Target, a bacterial dihydrofolate reductase: MGKIKLQVQISLDGFIAGPAGEMDWVVSEWDRELKDYVGALMEGVDHILLGRKLAEGFIPYWAANASEEGAAFMNETRKTVFSRTLRDSPWKDVVVEQGNAGAKIRTVKESSKKDLIVYGGADFASSLVAEGLIDEFFLMVNPTILGRGLSIFEKNRELYLLEASEAKTFGCGITVLHYGLKN

Starting design, a 63-residue minibinder: GDEDVLKDPDDRDYIATFNAAASVSPSAAKKYKELLNSEEAKGMSMMEKIKFIARKLLGLNVN

Folding the sequences together gives this model.
């Protein structure tokens, strides 16, 4: 059964955006090693999980930007969108699940031959983290301190133990922290 | 915390869309910054800029 991976741009002090939604702190010039790292991460994944509101921006972005790095993966990879209100998919080759992710996660994992990945929405990712449903974290730590902002860890009410797998610093200043959920 | 930061779930998810794109494409982060700093965005609040970028980059119908 595939693992659910979370990949996210994050500040040193744990925020995915500034308090007003600022994203200007994210490194936009990558070295080759980071590009290769992210490419290898994508090769291990055949299923993308999205909250409905993220999907509304995510899907058309990659459709409109098909020449960007990662766009082939983003456009061609199977997607499941979680929504309480959406009954049918308005997108081609996208499955909509009306139940919460915790109730459906086994079925969704079983539909995949490789691992699955979550990129966000803030509320969707926060819920998966809080429910202990993220198996592996790939935190792209930017060399920035925000002090305040949006977090994906604020819904957590239980201690989850993690196991460190790798910490790798790249020439562009990003450090990727790879941690696994410990059972 | 939650009370000082964007409270509308839709606005938070538009921001998360940009984070998601930037996690796999440095070009996405660059396009975001170019729109943020564009003449058209000058004078906008950050929320107005996010909605402007969502319209321009994602084709979303937001106001």
């Amino acid at each position: 059964m595939g693992k659910i991976k979370l990949q996210v741009q994050i500040s040193l002090d744990g925020f995915i955006a500034g308090p007003a939604g600022e994203m200007d702190w994210v490194v936009s010039e990558w070295d080759r090693e980071l590009k290769d790292y992210v490419g290898a991460l994508m090769e291990g994944v055949d299923h993308i999980l999205l909250g409905r509101k993220l999907a509304e921006g995510f899907i058309p972005y990659w459709a409109a930007n098909a020449s960007e790095e990662g766009a082939a993966f983003m456009n061609e990879t199977r997607k499941t969108v979680f929504s309480r209100t959406l009954r049918d998919s308005p997108w081609k080759d996208v499955v909509v699940e009306q139940g919460n992710a915790g109730a459906k996660i086994r079925t969704v994992k079983e539909s995949s031959k490789k691992d699955l990945i979550v990129y966000g929405g803030a509320d969707f990712a926060s819920s998966l983290v809080a429910e202990g449903l993220i198996d592996e974290f790939f935190l792209m730590v930017n060399p920035t301190i925000l002090g305040r902002g949006l977090s994906i860890f604020e819904k957590n009410r239980e201690l989850y133990l993690l196991e460190a797998s790798e910490a790798k610093t790249f020439g562009c200043g990003i450090t990727v922290l790879h941690y696994g959920l410990k059972n | 915390g939650d009370e000082d930061v964007l409270k509308d779930p839709d606005d938070r998810d538009y921001i998360a869309t940009f984070n998601a794109a930037a996690s796999v494409s440095p070009s996405a982060a660059k396009k975001y910054k170019e729109l943020l700093n564009s003449e058209e965005a000058k004078g906008m609040s950050m929320m107005e800029k996010i909605k402007f970028i969502a319209r321009k980059l994602l084709g979303l119908n937001v106001n």

The site is a cleft lined by the target's strand residues Gln7, Gln9 and Ile16, its helical residues Met42, Leu54, Phe58, Tyr61 and Trp62, and loops carrying Met23, Trp30 and Tyr119. The binder lays its second helix along this cleft and turns at Ser25 into a third helix, while its first and fourth helices touch the edges. All structures and binding changes here come from computational prediction, and none is measured in the lab.

The first step, Ser23His/Lys31Thr, is predicted to be damaging. The binder's Ser23 hydrogen-bonds to the backbone of target Gln9. Histidine does so too and also reaches target Ile16, but the pose shifts and binder Asn19 loses its own bonds to both backbones. Thr31 gives up the lysine's hydrogen bond to target Asn65 and its salt bridge with Glu68. Either crowding in the cleft or the lost polar contacts could be responsible.

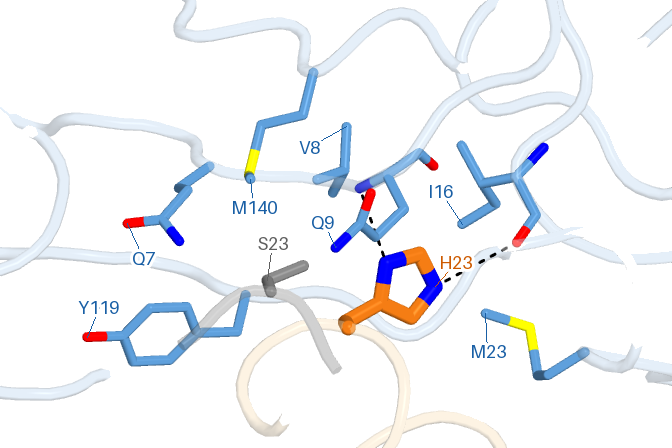
Ser23His near target Gln7, Gln9, Ile16 and Met23, with the old side chain gray, the new one orange and the target's residues blue. These views use one predicted model apiece and draw its polar contacts as dashes; some don't hold up in repeat predictions, and the text doesn't count them.

With Asp2His/Asn19Phe, the design is predicted to bind worse. Binder position 2 has no steady contact either way. Phenylalanine at 19 still touches target Met23 but cannot replace the amide's hydrogen bonds to the backbone of Gln9 and Ile16. The pose moves, and binder Ala20 leaves target Phe58 and Tyr119. Losing the amide is the likelier cause, though the pair does not isolate it.

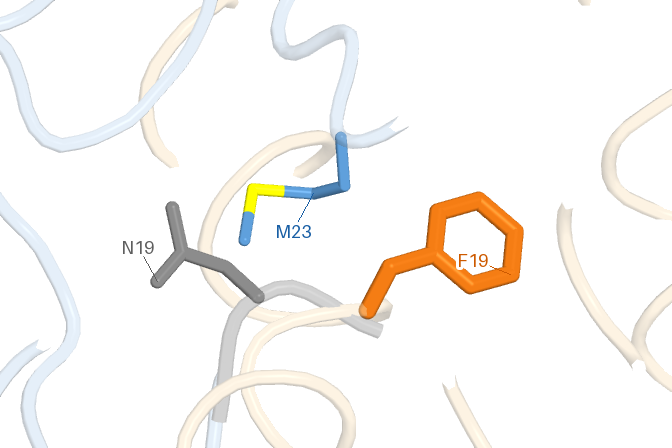
Asn19Phe beside target Met23, with the old binder laid onto the new pose.

Asp2Glu/Val24Glu is predicted to be damaging. Position 2 again stays clear of the target. The binder's Val24 sits among target Val38, Met42, Trp62, Met74 and Tyr119. Glutamate keeps most of these neighbours and hydrogen-bonds to target Gln7 and Tyr119, but those bonds probably do not repay the cost of burying a charge in so nonpolar a pocket.

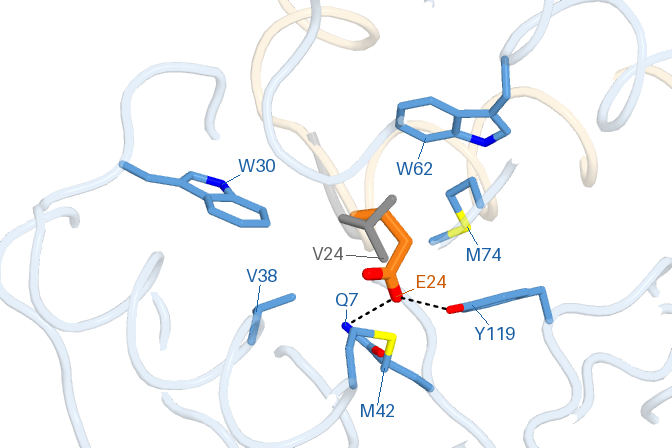
Val24Glu among target Gln7, Val38, Met42, Trp62, Met74 and Tyr119.

Far worse binding is predicted for Pro26Leu/Lys30Asn. Beforehand, binder Pro26 starts the third helix and rests against target Ser28 and Trp30, while Lys30 only grazes Ser28. The mutant cannot be placed on the target with confidence, so there are no new contacts to interpret and neither mutation can be singled out.

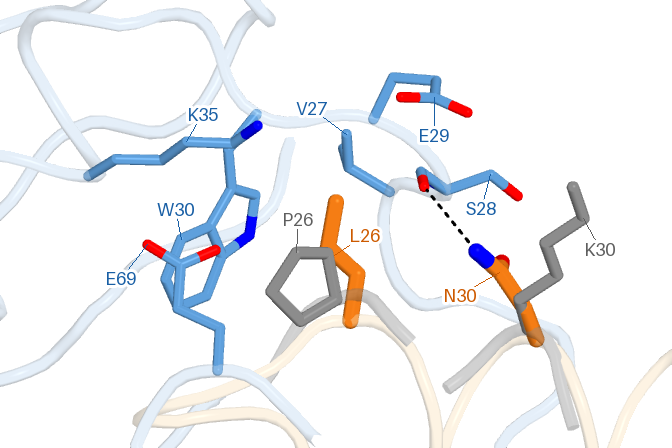
Pro26Leu/Lys30Asn with target Ser28, Glu29, Trp30 and Lys35.

Pro26Ile alone is predicted to bind worse. Isoleucine touches the same target residues as proline, Ser28 and Trp30, so the contacts do not explain the loss. A side chain branched close to the backbone may be awkward at the start of this helix.

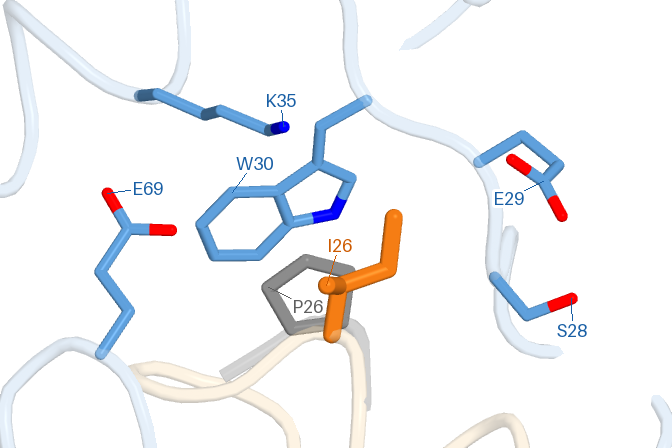
Pro26Ile next to target Ser28, Glu29 and Trp30.

Lys31Arg is predicted to be tolerated, with no real gain. Arginine in the binder's third helix preserves the hydrogen bond to target Asn65 and the salt bridge with Glu68, and adds a bond to Tyr61. Either long, positive side chain seems to serve here. The starting sequence remains the best design so far.

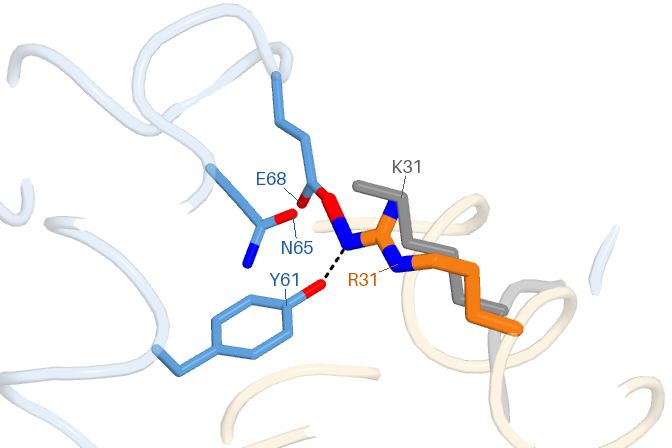
Lys31Arg with target Tyr61, Asn65 and Glu68.

The next mutation, Ala16Ser, is predicted to be advantageous. Alanine in the binder's second helix lies against target Gly121. Serine keeps that contact and adds a hydrogen bond to the backbone of Ala122, while binder Asp13 gains contacts with target Gly121 and Asp123. A small hydroxyl plausibly suits this stretch of accessible backbone. Ser16 is carried forward.

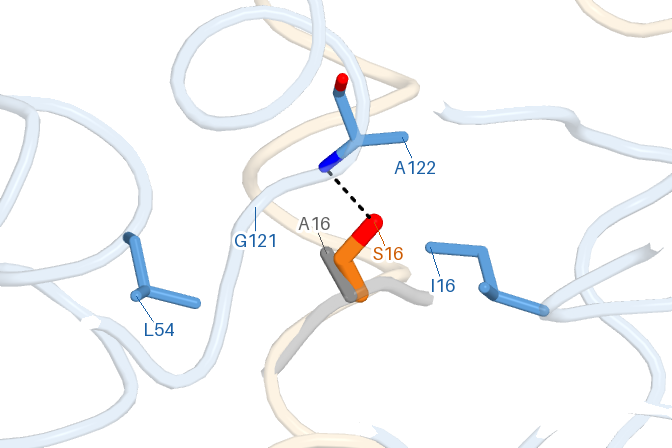
Ala16Ser beside target Ile16, Leu54, Gly121 and Ala122.

Ala21Leu is predicted to bind far better than the best design so far. The binder's alanine reaches only target Tyr61, whereas leucine contacts Phe58, Tyr61 and Trp62. It most likely fills space between these aromatic rings that a methyl group leaves empty, burying more nonpolar surface. Some peripheral contacts rearrange too, with binder Leu6 settling on target Pro19 and Gly149. Leu21 joins Ser16 in the best design so far.

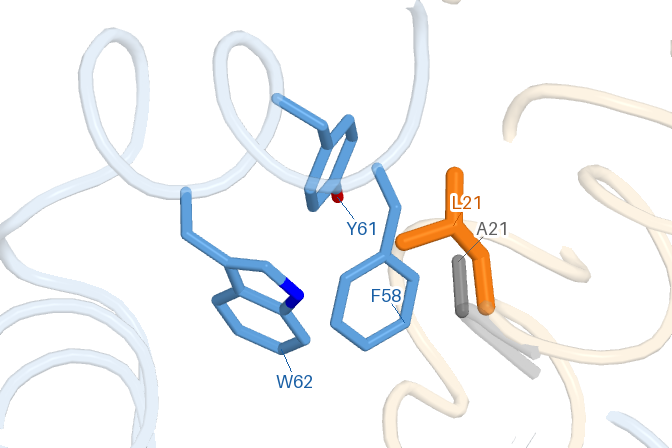
Ala21Leu with target Phe58, Tyr61 and Trp62.

On this background, Pro26Gly is predicted to be damaging. The binder's proline lies against target Trp30, which glycine hardly reaches, and binder Lys33 loses its hydrogen bond to target Ser28. Removing the side chain probably costs packing, and glycine may also loosen the start of the helix.

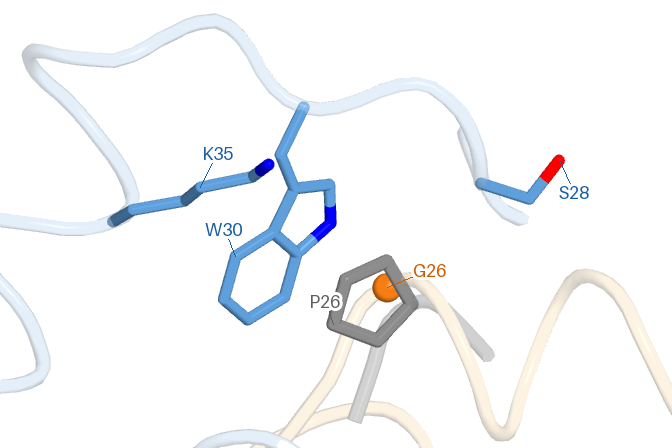
Pro26Gly near target Ser28, Trp30 and Lys35.

Ser16Ala/Ala22Met is predicted to leave binding about the same and is not kept. Ala16 stays against target Gly121 and Ala122 but loses the hydrogen bond. Met22 retains its backbone bond to target Gln9 and adds contacts with Met23 and Val26. The effects might cancel, or the serine's bond may matter less now that Leu21 is present.

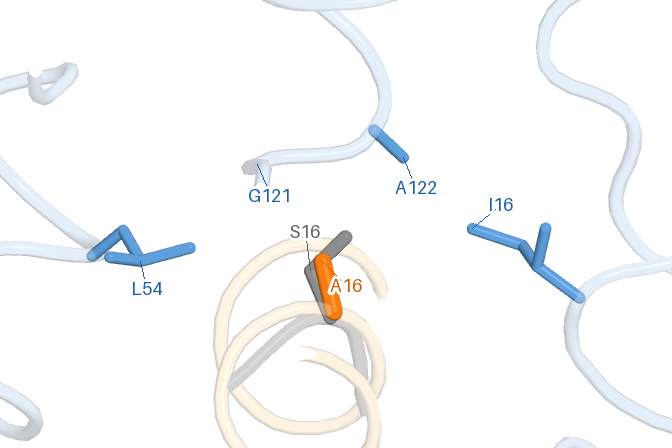
Ser16Ala with target Ile16, Leu54, Gly121 and Ala122.

Val24Ile is predicted to be tolerated, without improving on the best design so far. Isoleucine keeps the valine's contacts with target Met42, Trp62, Met74 and Tyr119 and also reaches Phe58. The pocket seems to have room for an extra carbon without rewarding it, and valine stays.

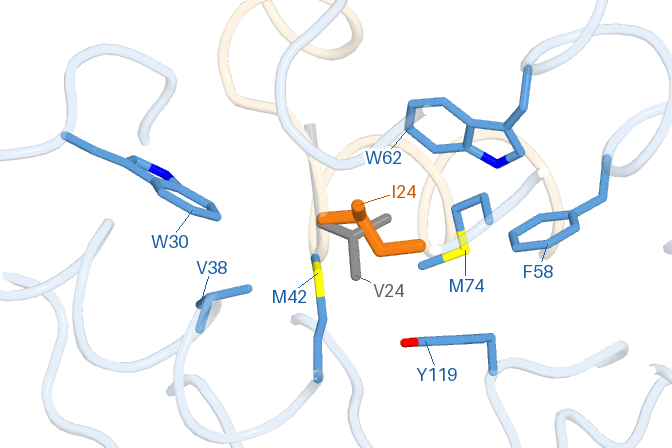
Val24Ile among target Met42, Phe58, Trp62, Met74 and Tyr119.

The Val5Ile/Ala29Ile design is predicted to bind worse. Ile5, in the binder's first helix, touches target Ala20 just as valine does. Ile29 extends the alanine's contact with target Ser28 to Met23 and Val26. The added contacts do not account for a loss. A bulky, branched residue may crowd this target loop, but the two mutations are not separated.

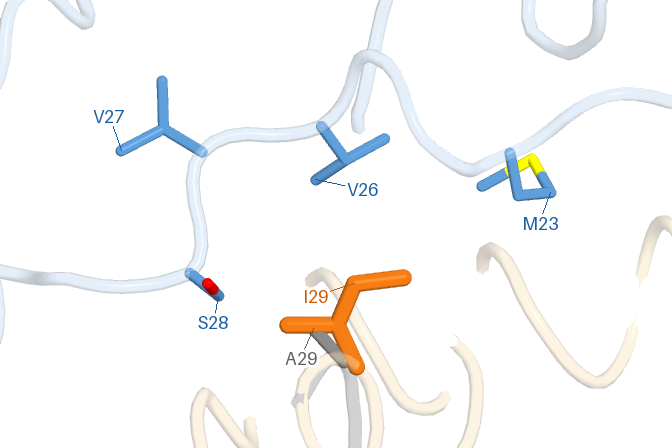
Ala29Ile beside target Met23, Val26, Val27 and Ser28.

Better binding is predicted for Asp11Leu/Ser27Lys. Binder position 11 has no steady target contact before or after, though leucine removes a negative charge and generally favors a helix. Ser27 only brushes target Tyr61 and Glu68, while lysine lies against Glu68, a plausible match of charges although no salt bridge appears. Deeper in the cleft, binder Ala20 gains target Leu54 and Val24 gains Phe58. Credit cannot be divided between the mutations, and both are carried forward.

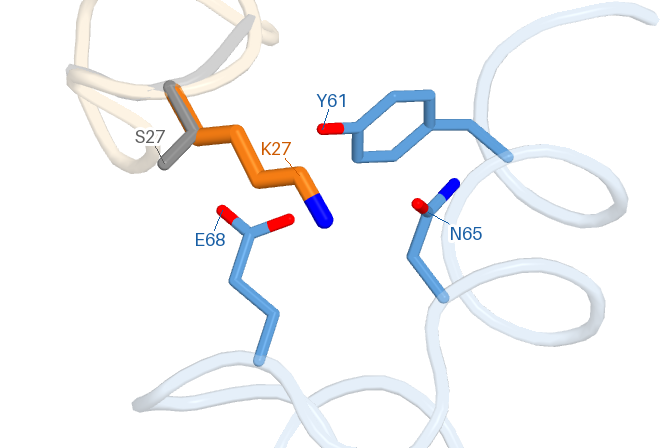
Ser27Lys near target Tyr61, Asn65 and Glu68.

Val24Ile, now on the design carrying Leu11 and Lys27, is again predicted to be neutral. Isoleucine contacts target Phe58, Trp62, Met74 and Tyr119 as valine does, but lets go of Met42, and binder Ser25 loses a hydrogen bond to target Tyr61. The two aliphatic residues look interchangeable, and valine is retained.

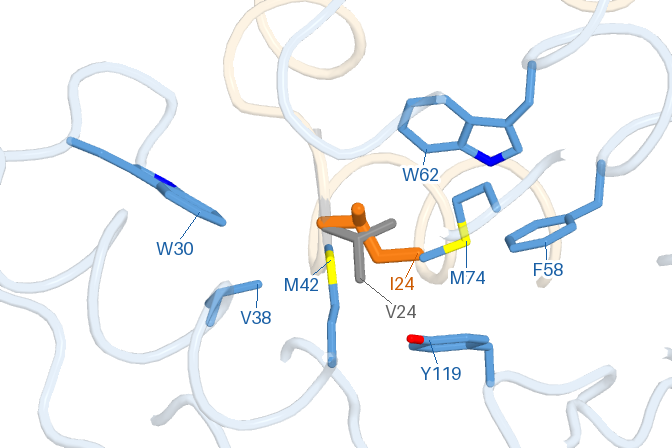
Val24Ile with target Met42, Phe58, Trp62, Met74 and Tyr119.

Val24Phe is predicted to be tolerated as well, but is not adopted. The ring keeps target Met42, Trp62 and Met74, and trades Phe58 and Tyr119 for Val38, Gly70 and Phe73. Taken with the isoleucine and glutamate variants, this suggests that nonpolar character matters more than exact size at binder position 24.

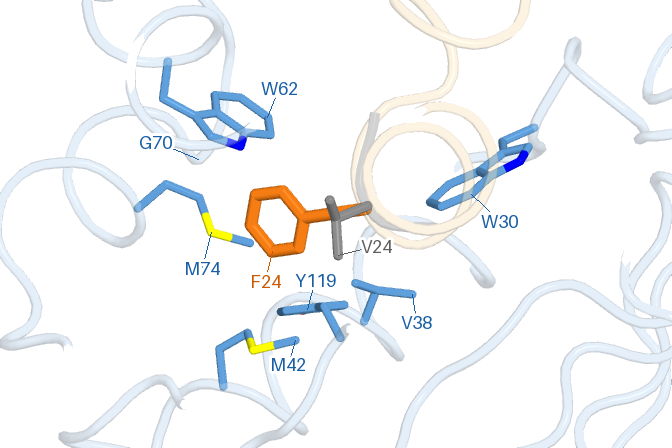
Val24Phe among target Val38, Met42, Trp62, Gly70 and Met74.

Little change in binding is predicted for Ser16His. Like serine, histidine hydrogen-bonds to the backbone of target Ala122. It adds a bond to the backbone of Tyr119 and touches Ile16, Leu54 and Gly120. Meanwhile binder Ala20 loses target Leu54 and Val24 loses Phe58, which may offset those additions. Serine stays.

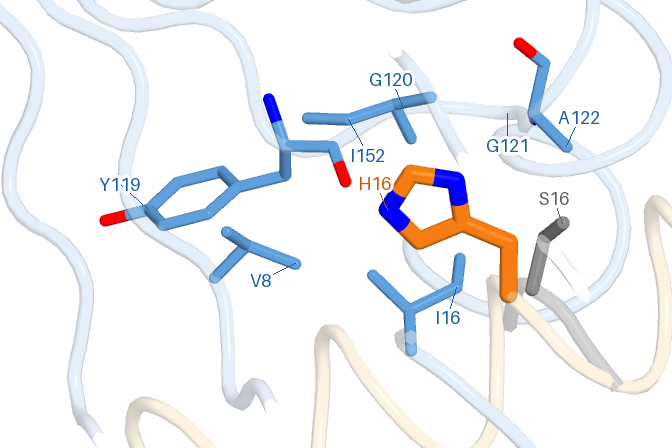
Ser16His with target Ile16, Tyr119, Gly120, Gly121 and Ala122.

Ile15Ser/Pro26Leu is predicted to be tolerated, with no advantage over the best design so far. Ser15 keeps the isoleucine's contact with target Gly21 and hydrogen-bonds to its backbone. Leu26 retains the proline's contact with target Trp30 and adds Ser28 and Glu29. Proline is therefore not indispensable, and the large predicted loss with Pro26Leu/Lys30Asn may reflect the partner mutation or the earlier background. The pair is not kept.

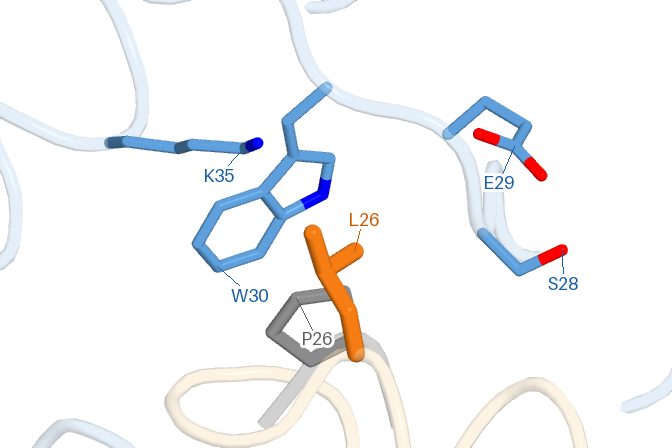
Pro26Leu next to target Ser28, Glu29, Trp30 and Lys35.

The Ala22Met/Lys49Ile design is predicted to bind about as well as the best design so far and does not replace it. Met22 again keeps the backbone bond to target Gln9 and reaches Met23 and Val26. Position 49, in the binder's fourth helix, has no steady target contact with either residue. Neither pairing of Met22 suggests that its extra packing is worth much.

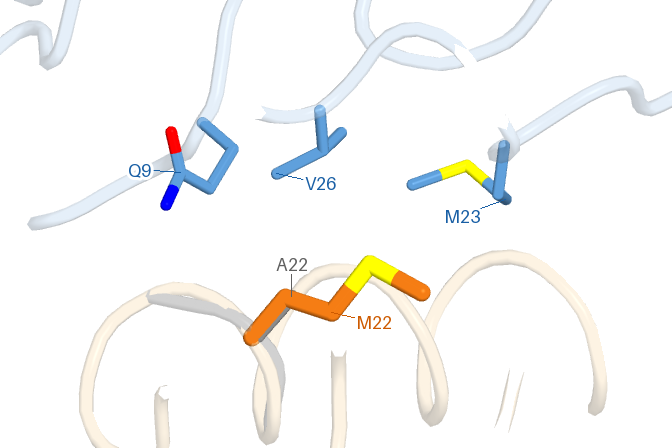
Ala22Met with target Gln9, Met23 and Val26.

The best design overall carries Asp11Leu/Ala16Ser/Ala21Leu/Ser27Lys. It has a confidently modelled interface and is predicted to bind far better than the starting design.

Its sequence: GDEDVLKDPDLRDYISTFNALASVSPKAAKKYKELLNSEEAKGMSMMEKIKFIARKLLGLNVN

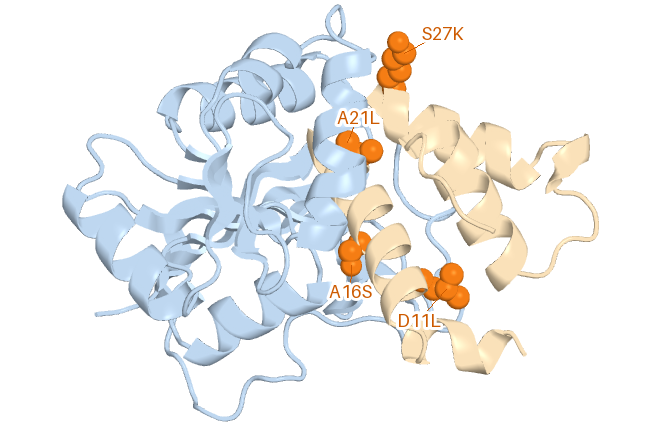
The whole final complex, with the target pale blue, the binder pale orange and the side chains that differ from the start as orange spheres.

For this target, the predictions favor a helix that fills the nonpolar parts of the cleft while hydrogen-bonding to the target's backbone. The clearest gain comes from leucine in place of alanine at binder position 21, against target Phe58, Tyr61 and Trp62. Binder position 24 suits an uncharged, nonpolar side chain facing target Trp62 and Met74, with valine, isoleucine and phenylalanine doing about equally well. At binder position 16, serine or histidine can bond to the backbone of target Ala122, although alanine also passes when paired with Met22. Binder Asn19 and Ser23 are best left to make their bonds along target Gln7, Gln9 and Ile16, on the evidence of paired mutations only.

At the rim, the predictions favor proline at binder position 26 against target Trp30, with leucine acceptable in one context. Lysine or arginine at 31 complements target Glu68, and Lys27 beside that glutamate is favored together with Leu11. The changes to avoid are isoleucine or glycine at 26 and, less certainly because each came with a second mutation, glutamate at 24, large rings at 19 or 23, isoleucine at 29 and the Pro26Leu/Lys30Asn combination. Extra contacts alone are a poor guide, since several larger side chains touch more of the target with no predicted benefit.